Designing a minibinder against a Trp operon repressor homolog

The target is a Trp operon repressor homolog from Gammaproteobacteria.

Target sequence: MEVVKKGWKQFLHWCYQAENEKQLDALFDLVLTHEEKSDIATRCLIIKELLAQEESQRDIAKNLNVSIAKITRGSNELKRMKASIIQYVKKNLLHS

Starting binder sequence: SPELERHMREVARLTGSPEVAEMFEYVYERDPESAEIMFLIPKKRPKIGPPVLLFVLLKMMDAEAEEAASSSN

In silico complex, binder last:
């Protein structure tokens, strides 16, 4: 667990050194497997669609080619979040 | 704590977002060492800082959910 804590801090320091999105993307390519990167990307799209509230959960699952179970899980995760975090995402991340 | 309150005011000022300061508070209360490192990111790179903070917060929430599930025995 000390190794994991040390590794996590090393990762944060690398994030601090990134000068732009291109360098941050290269960092994530270095430290994440293809599968992990794909899972994060999918999770981001699910959150974006759920917060946009423009499509049904069934249509979101169809359009993103993911199981309805992943959409339901994402919806439940959003219910756990503080309202301020949801507002930040809505204000800053849905339209970029 | 007065140190946390000072950090939150500075995060809100640097990012223009009281919401990002609340995300910082969430991380600080659970892992102040990581929060101190992450405090520097929006100061140096305001566009990259808030997304990185959100990613870390989501991972901390996942870890707490896993911990709660395993302690239900």
């Amino acid at each position: 667990m000390e190794v994991v804590k040390k590794g996590w801090k090393q990762f944060l320091h690398w994030c601090y050194q990134a000068e732009n999105e291109k360098q941050l993307d290269a960092l994530f390519d270095l430290v994440l497997t293809h599968e992990e990167k794909s899972d994060i990307a999918t999770r981001c799209l699910i959150i974006k669609e759920l917060l946009a509230q423009e499509e049904s959960q069934r249509d979101i699952a169809k359009n993103l080619n993911v199981s309805i179970a992943k959409i339901t899980r994402g919806s439940n995760e959003l219910k756990r979040m503080k309202a301020s975090i949801i507002q930040y995402v809505k204000k800053n991340l849905l339209h970029s | 704590s007065p140190e946390l309150e000072r950090h939150m005011r500075e995060v809100a000022r640097l990012t223009g977002s009281p919401e990002v300061a609340e995300m910082f508070e969430y991380v600080y209360e659970r892992d102040p060492e990581s929060a101190e490192i992450m405090f520097l990111i929006p100061k140096k790179r305001p566009k990259i800082g808030p997304p990185v903070l959100l990613f870390v917060l989501l991972k901390m929430m996942d870890a707490e959910a896993e911990e709660a599930a395993s302690s239900s025995n």

All structures and changes in binding described here come from calculations on predicted interfaces, and none has been measured.

Round 1. E33S/P42I/L57V is predicted to strengthen binding greatly. The starting binder cannot be placed reliably on the target, but this variant can. Its Ser33 hydrogen-bonds to target Lys9, and its Val57 rests against target Ile85. Ile42 makes no lasting contact, although removing a proline may steady the binder's third helix. No single replacement can be credited. The variant becomes the template, the design on which further replacements are made and against which they are judged.

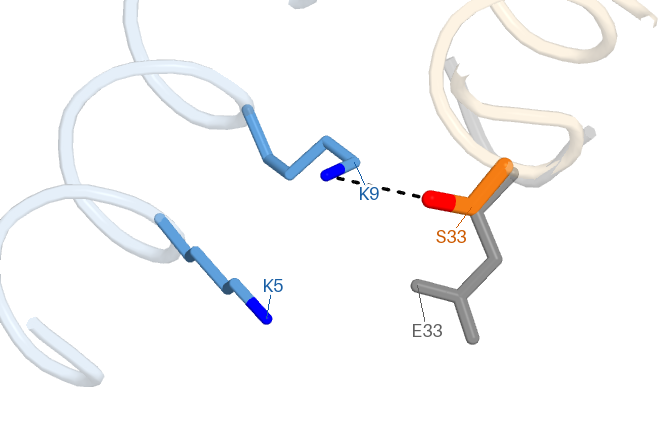
E33S near target Lys5 and Lys9, with the old side chain in gray, the new one in orange and target residues in blue. The close-ups each come from a single predicted structure, whose polar contacts are dashed; the text counts only contacts that most of the models share.

Round 2. V20T leaves predicted affinity about the same. Val20, in the binder's second helix, lies against target Tyr88, whereas threonine only grazes the ring. Exchanging a methyl group for a hydroxyl keeps the shape but adds polarity, and the weaker contact seems to cost little. The template keeps valine.

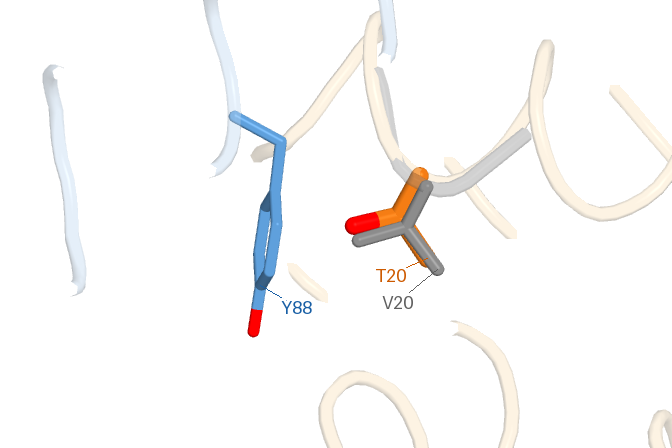
V20T beside target Tyr88.

Round 3. E25R/I37K is strongly disfavored by the calculation. The variant has no dependable position on the target. Binder Glu25 has no persistent contact to lose, but Ile37, in the third helix, fits against target Lys9, Leu12 and His13. A lysine there would bring positive charge close to Lys9 and disturb nonpolar packing. That is a plausible cause, though the two replacements are not separated. Neither is kept.

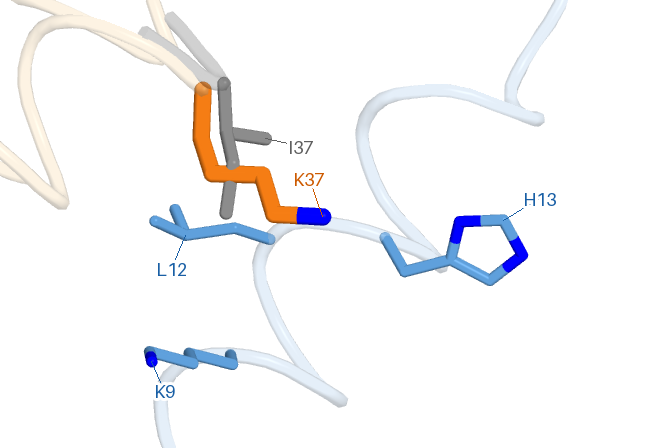
I37K with target Lys9, Leu12 and His13.

Round 4. With I41T/L58M, predicted affinity rises. In the binder's third helix, Ile41 contacts target Cys15 and Tyr16, while the smaller threonine retains only Tyr16. In the fourth helix, Leu58 presses against target Met81, while the more flexible methionine brushes Arg43, Ile47 and Met81. Binder Met38 also gains contact with target Leu12. The helices may settle more comfortably, but the contacts do not show which replacement helps. Both enter the template.

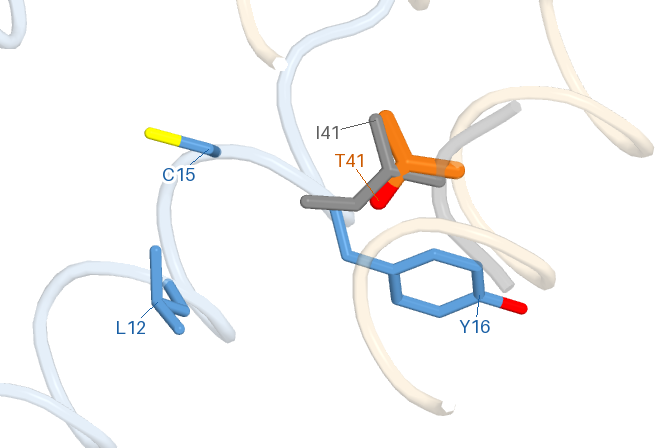
I41T with target Leu12, Cys15 and Tyr16.

Round 5. D62V is predicted to weaken binding severely. Asp62, in the binder's fourth helix, forms a salt bridge with target Arg43, although it also lies near the like-charged target Glu77. Valine can offer the arginine no charged partner, and the complex is no longer modelled with confidence. The salt bridge appears to be worth much more than any relief from repulsion, and aspartate stays.

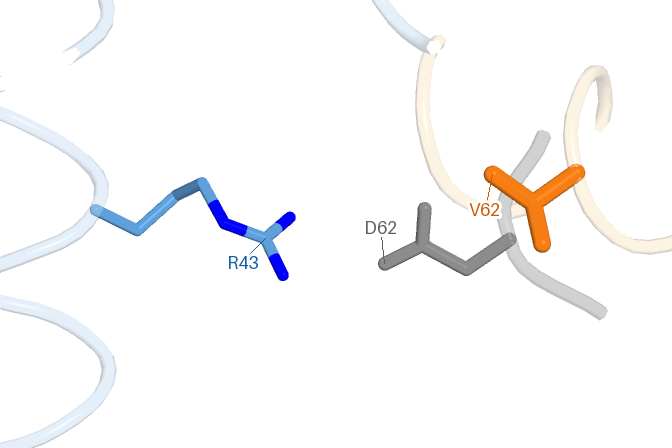
D62V beside target Arg43.

Round 6. R45K is predicted to be harmless, with no clear gain. Arg45, in the loop between the binder's third and fourth helices, leans against target Glu19. Lysine keeps that contact and forms a salt bridge with it. Both side chains are long and positive, and an exposed ion pair often adds little because it competes with water. The template is unchanged.

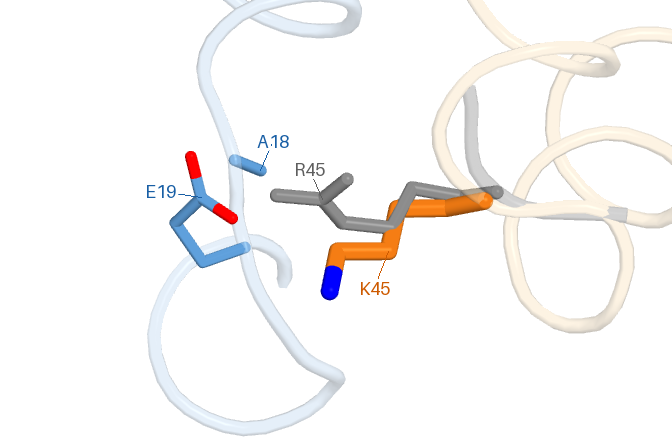
R45K with target Ala18 and Glu19.

Round 7. The calculation is essentially indifferent to E22Q. Glu22, in the binder's second helix, touches target Ser84 and hydrogen-bonds to it. Glutamine retains the touch without the bond, and binder Met58 makes firmer contact with target Arg43. Neither the negative charge nor the hydrogen bond seems essential at position 22. The replacement is not adopted.

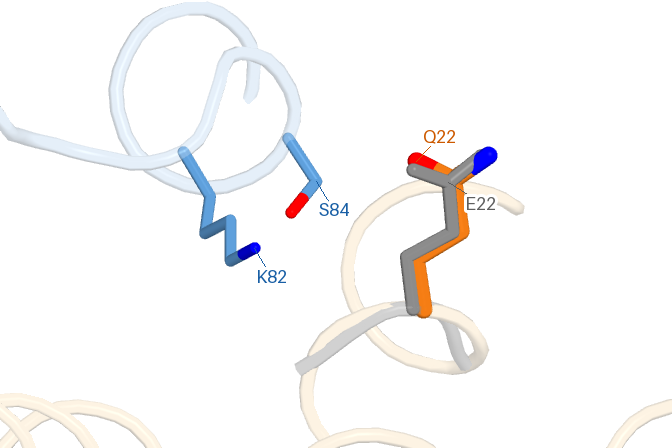
E22Q with target Lys82 and Ser84.

Round 8. Predicted affinity falls sharply with L40I. Either side chain, in the binder's third helix, lies against target Tyr16. The differences appear elsewhere: binder Phe55 loses contact with target Phe28, while binder Met58 gains contact with target Arg43. Isoleucine branches closer to the backbone than leucine and may shift the helices enough to disturb the aromatic pair. Leucine is retained.

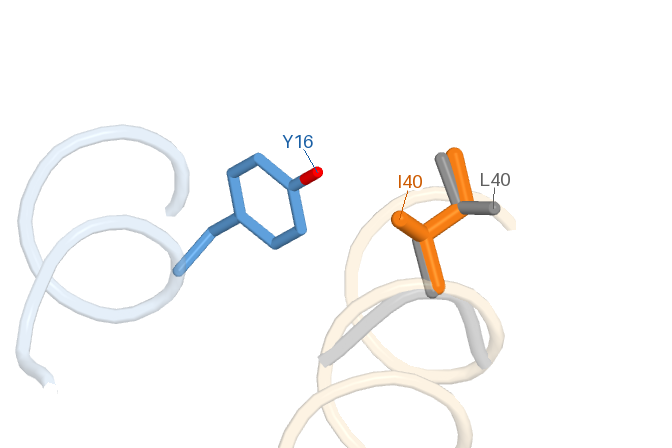
L40I beside target Tyr16.

Round 9. E25Q/P51S makes little difference to predicted binding. Neither glutamate nor glutamine at binder position 25 holds a target contact, and both proline and serine at position 51, in the fourth helix, only skim target Tyr88. Binder Asp62 is no longer close to target Glu77, without evident benefit. Both positions appear tolerant of these mild changes, and the template stays as it is.

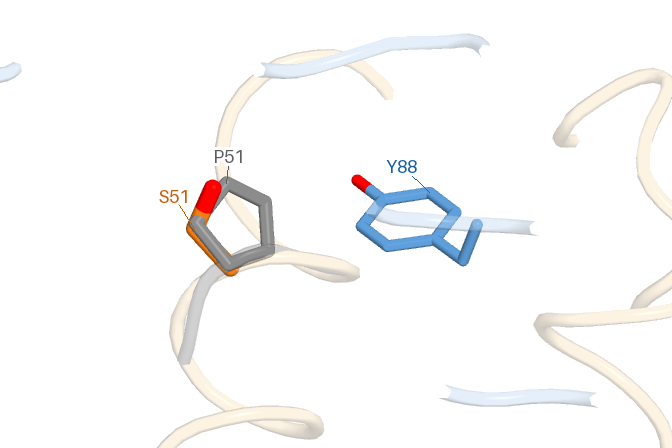
P51S beside target Tyr88.

Round 10. K44T/V57Y is predicted to be very harmful. No reliable arrangement of the complex emerges. Lys44, in the binder's third helix, lies along target Tyr16 and hydrogen-bonds to its backbone, a reach that threonine probably cannot match. Binder Val57 makes only light contact with target Ile85 in this template, and a bulky tyrosine may crowd the site. Either replacement could be responsible, and both are discarded.

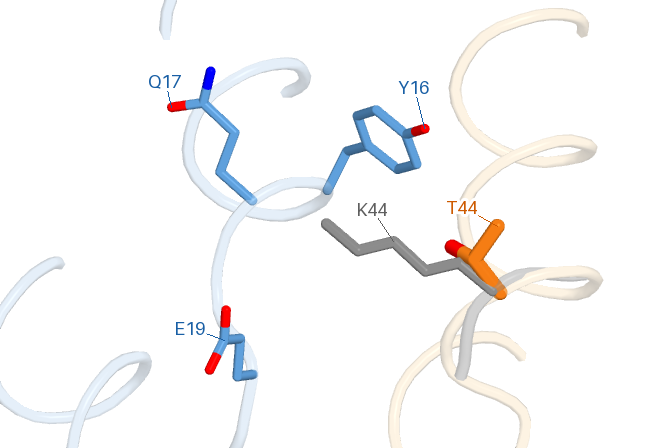
K44T with target Tyr16, Gln17 and Glu19.

Round 11. E22D is favored by the calculation. Aspartate keeps the binder's contact with target Ser84 but gives up the hydrogen bond made by glutamate. Glutamine also lost that bond in round 7, with no net effect, so the gain may come from the shorter side chain. The contacts themselves do not explain it. Asp22 joins the template.

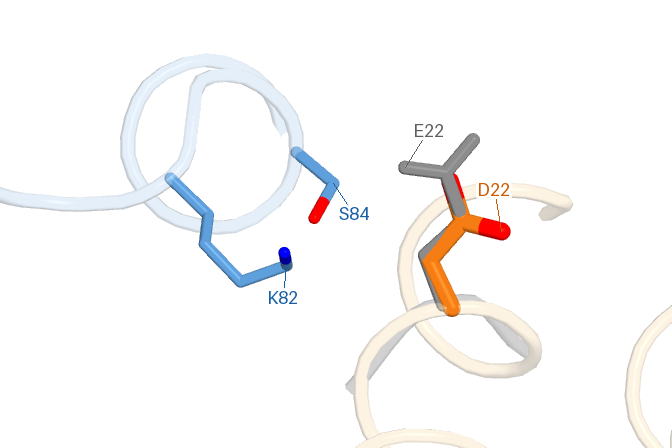
E22D with target Lys82 and Ser84.

Round 12. M61Q is predicted to weaken binding. Met61, in the binder's fourth helix, rests against target Met81, and glutamine does the same. The two are similar in length, but an amide is more costly to remove from water than a thioether. The site therefore seems to prefer a nonpolar partner, and methionine remains.

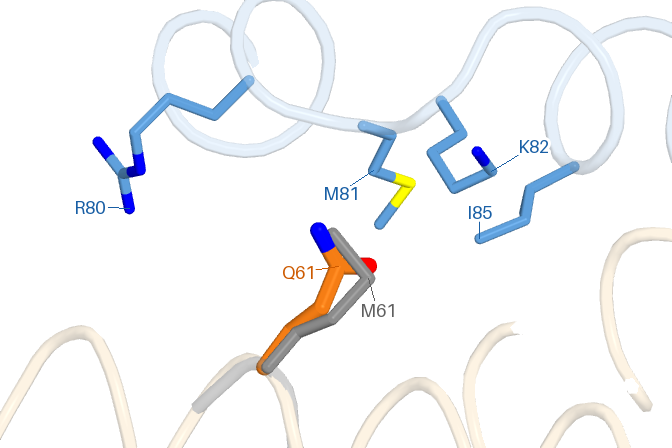
M61Q with target Arg80, Met81, Lys82 and Ile85.

Round 13. I48E causes a large fall in predicted affinity. Ile48, early in the binder's fourth helix, sits against target Asn20, whereas the glutamate variant cannot be positioned with confidence. Target Glu19 and Glu21 flank that asparagine, so the replacement probably brings negative charge to an already acidic patch while removing a nonpolar surface. The template keeps isoleucine.

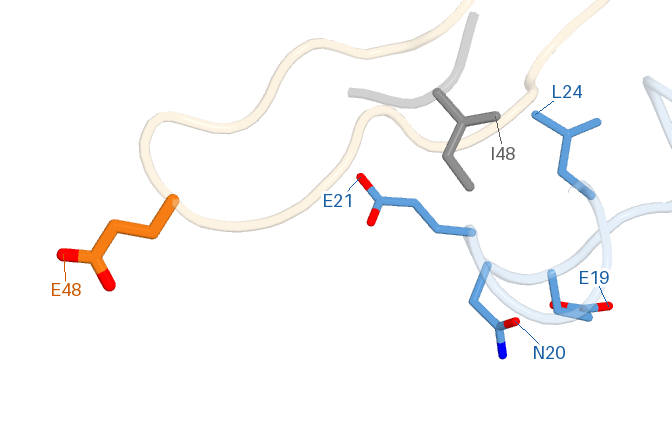
I48E, with the variant laid onto the earlier design's pose, near target Glu19, Asn20, Glu21 and Leu24.

Round 14. The calculation strongly disfavors S34E/R45K/V57A. The placement of the binder becomes uncertain. In the template, Ser34 lightly contacts target Trp8, Lys9 and Leu12, and Val57 grazes target Ile85. Binder Arg45 lies against target Glu19, with both a salt bridge and a hydrogen bond to its backbone. R45K alone was neutral on an earlier template, so suspicion falls on crowding by Glu34 or lost packing at Ala57, though neither is isolated. None of the three is kept.

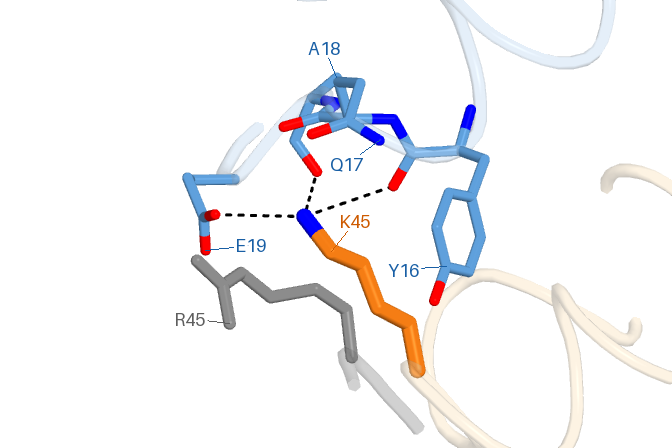
R45K with target Tyr16, Gln17, Ala18 and Glu19.

Round 15. L54V is predicted to weaken binding greatly. Both side chains, in the binder's fourth helix, contact target Tyr88. Elsewhere, binder Met38 loses contact with target Leu12. Binder Asp22 gains a hydrogen bond to target Ser84 and binder Lys59 moves away from the like-charged target Arg43, but these apparent benefits do not compensate. Valine is shorter and less suited to a helix, and may alter how the binder sits. Leucine stays.

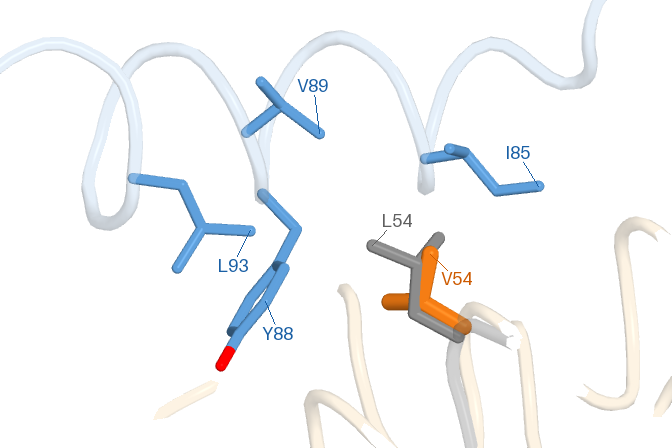
L54V with target Ile85, Tyr88, Val89 and Leu93.

Round 16. P50T is predicted to be helpful. Threonine, like the proline it replaces near the start of the binder's fourth helix, lies against target Tyr88. Binder Met58 gains firm contact with target Met81, while binder Leu54 loses its contact with Tyr88. Releasing the constraint of the proline ring may let the helix settle better along the target. Thr50 is carried into the template.

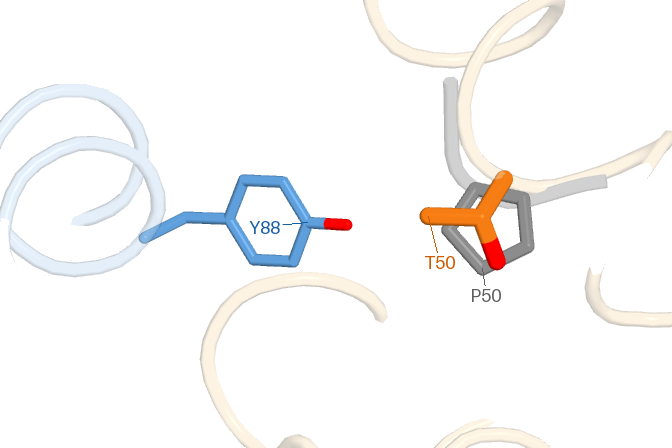
P50T beside target Tyr88.

Round 17. Predicted affinity falls with I37V. Binder Ile37 spans target Leu12 and His13, but valine, one carbon smaller, reaches only Leu12. Binder Lys59 again moves away from target Arg43 without rescuing the variant. The loss suggests that this site rewards the full reach of isoleucine, in keeping with the suspicion raised in round 3. The template retains Ile37.

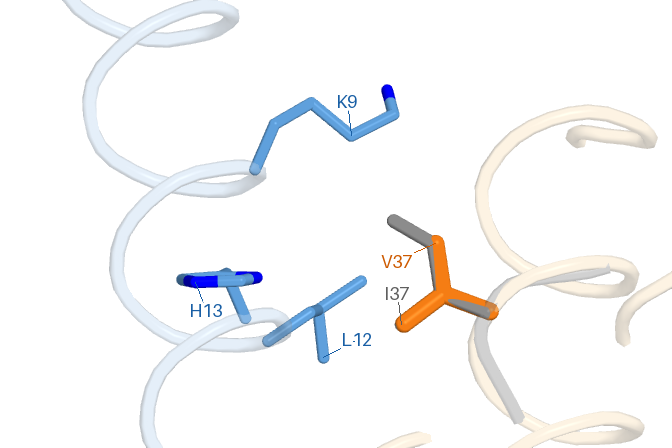
I37V with target Lys9, Leu12 and His13.

Round 18. E19T/D22L is heavily disfavored by the calculation. Glu19, in the binder's second helix, extends across target Ser84, Gln87, Tyr88 and Lys91 and forms a salt bridge with the lysine. Threonine keeps only Tyr88. Binder Asp22 rests against Ser84, whereas leucine just skims Ser84 and Ile85. Binder Tyr26, Val57 and Met58 also lose their respective contacts with target Lys82, Ile85 and Met81, although binder Ser34 gains a hydrogen bond to target Trp8. This side of the interface seems to loosen, but the blame cannot be divided. Neither replacement is adopted.

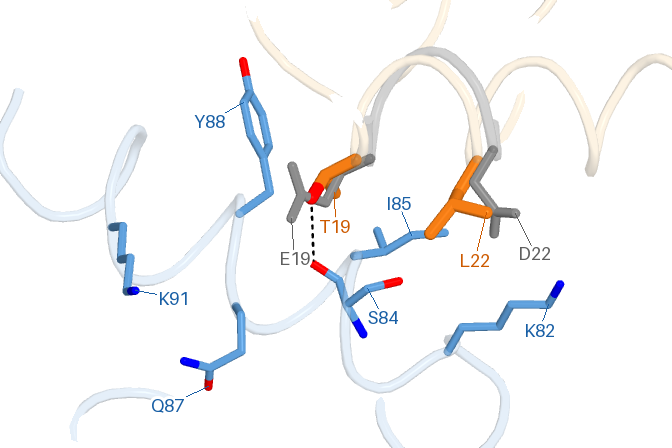
E19T/D22L with target Lys82, Ser84, Ile85, Gln87, Tyr88 and Lys91.

Round 19. D22R/L54Y is predicted to weaken binding substantially. Arginine preserves the binder's contact with target Ser84 but puts positive charge near target Lys82. Binder Leu54 now lies against target Ile85, whereas tyrosine contacts Val89 instead, and binder Val57 loses Ile85 as well. The larger ring may pry the fourth helix from this patch, though the charge reversal could also contribute. The template is unchanged.

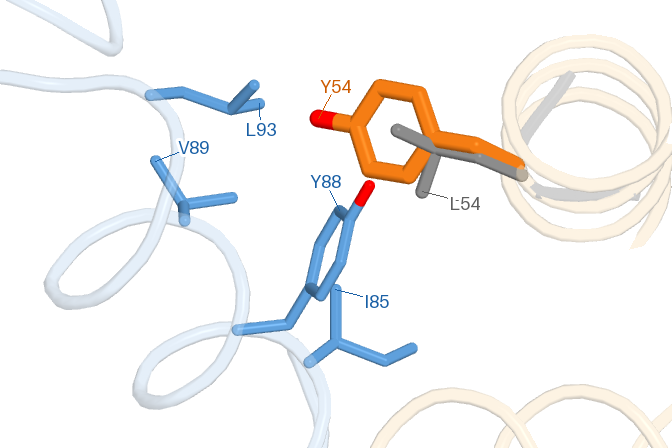
L54Y with target Ile85, Tyr88, Val89 and Leu93.

The best design overall is the template from round 16, which carries E22D/E33S/I41T/P42I/P50T/L57V/L58M. It is predicted to bind far more strongly than the starting design, and its interface is modelled with confidence.

Final binder sequence: SPELERHMREVARLTGSPEVADMFEYVYERDPSSAEIMFLTIKKRPKIGTPVLLFVVMKMMDAEAEEAASSSN

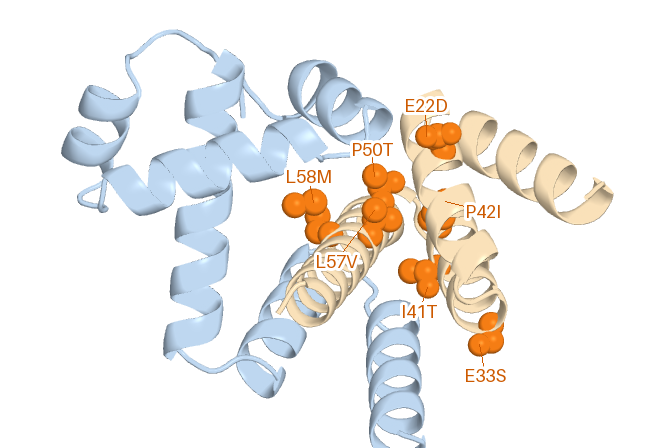
The final complex, with the target in pale blue, the binder in pale orange and the side chains that differ from the start as orange spheres.

The predictions favor a binder that covers two largely nonpolar regions of this target with closely fitted side chains. In the first, binder Ile37 and Met38 meet target Leu12, with Ile37 also reaching His13, and binder Leu40, Thr41 and Lys44 lie along target Tyr16. Nearby, binder Val52, Phe55 and Val56 cover target Trp8, Phe11, Cys15, Leu24 and Phe28, and binder Ile48 meets target Asn20 and Leu24. In the second, binder Met23, Leu54, Val57, Met58 and Met61 cover target Met81 and Ile85, while binder Val20, Met23 and Thr50 contact target Tyr88. Single replacements support isoleucine at binder position 37, leucine at 40 and 54, threonine at 50, and nonpolar residues at 48 and 61.

Around these regions, the modelled interface pairs acidic binder residues with basic target residues: Asp62 with Arg43, Glu19 with Lys91 and Asp31 with Lys9. Only Asp62 is tested alone, and its loss is predicted to be severe. Binder Ser33 hydrogen-bonds to target Lys9, and the long, positive Lys44 and Arg45 reach the target backbone at Tyr16 and Glu19. Beside target Ser84, the short, acidic Asp22 is preferred, while binder positions 20, 25 and 51 accept mild polar changes.

The calculations argue against placing negative charge beside target Asn20, leaving target Arg43 without its acidic partner, and shortening, rebranching or adding polarity to the binder's closely fitted side chains at 37, 40, 54 and 61. With less certainty, they also discourage bulky aromatic residues facing target Ile85.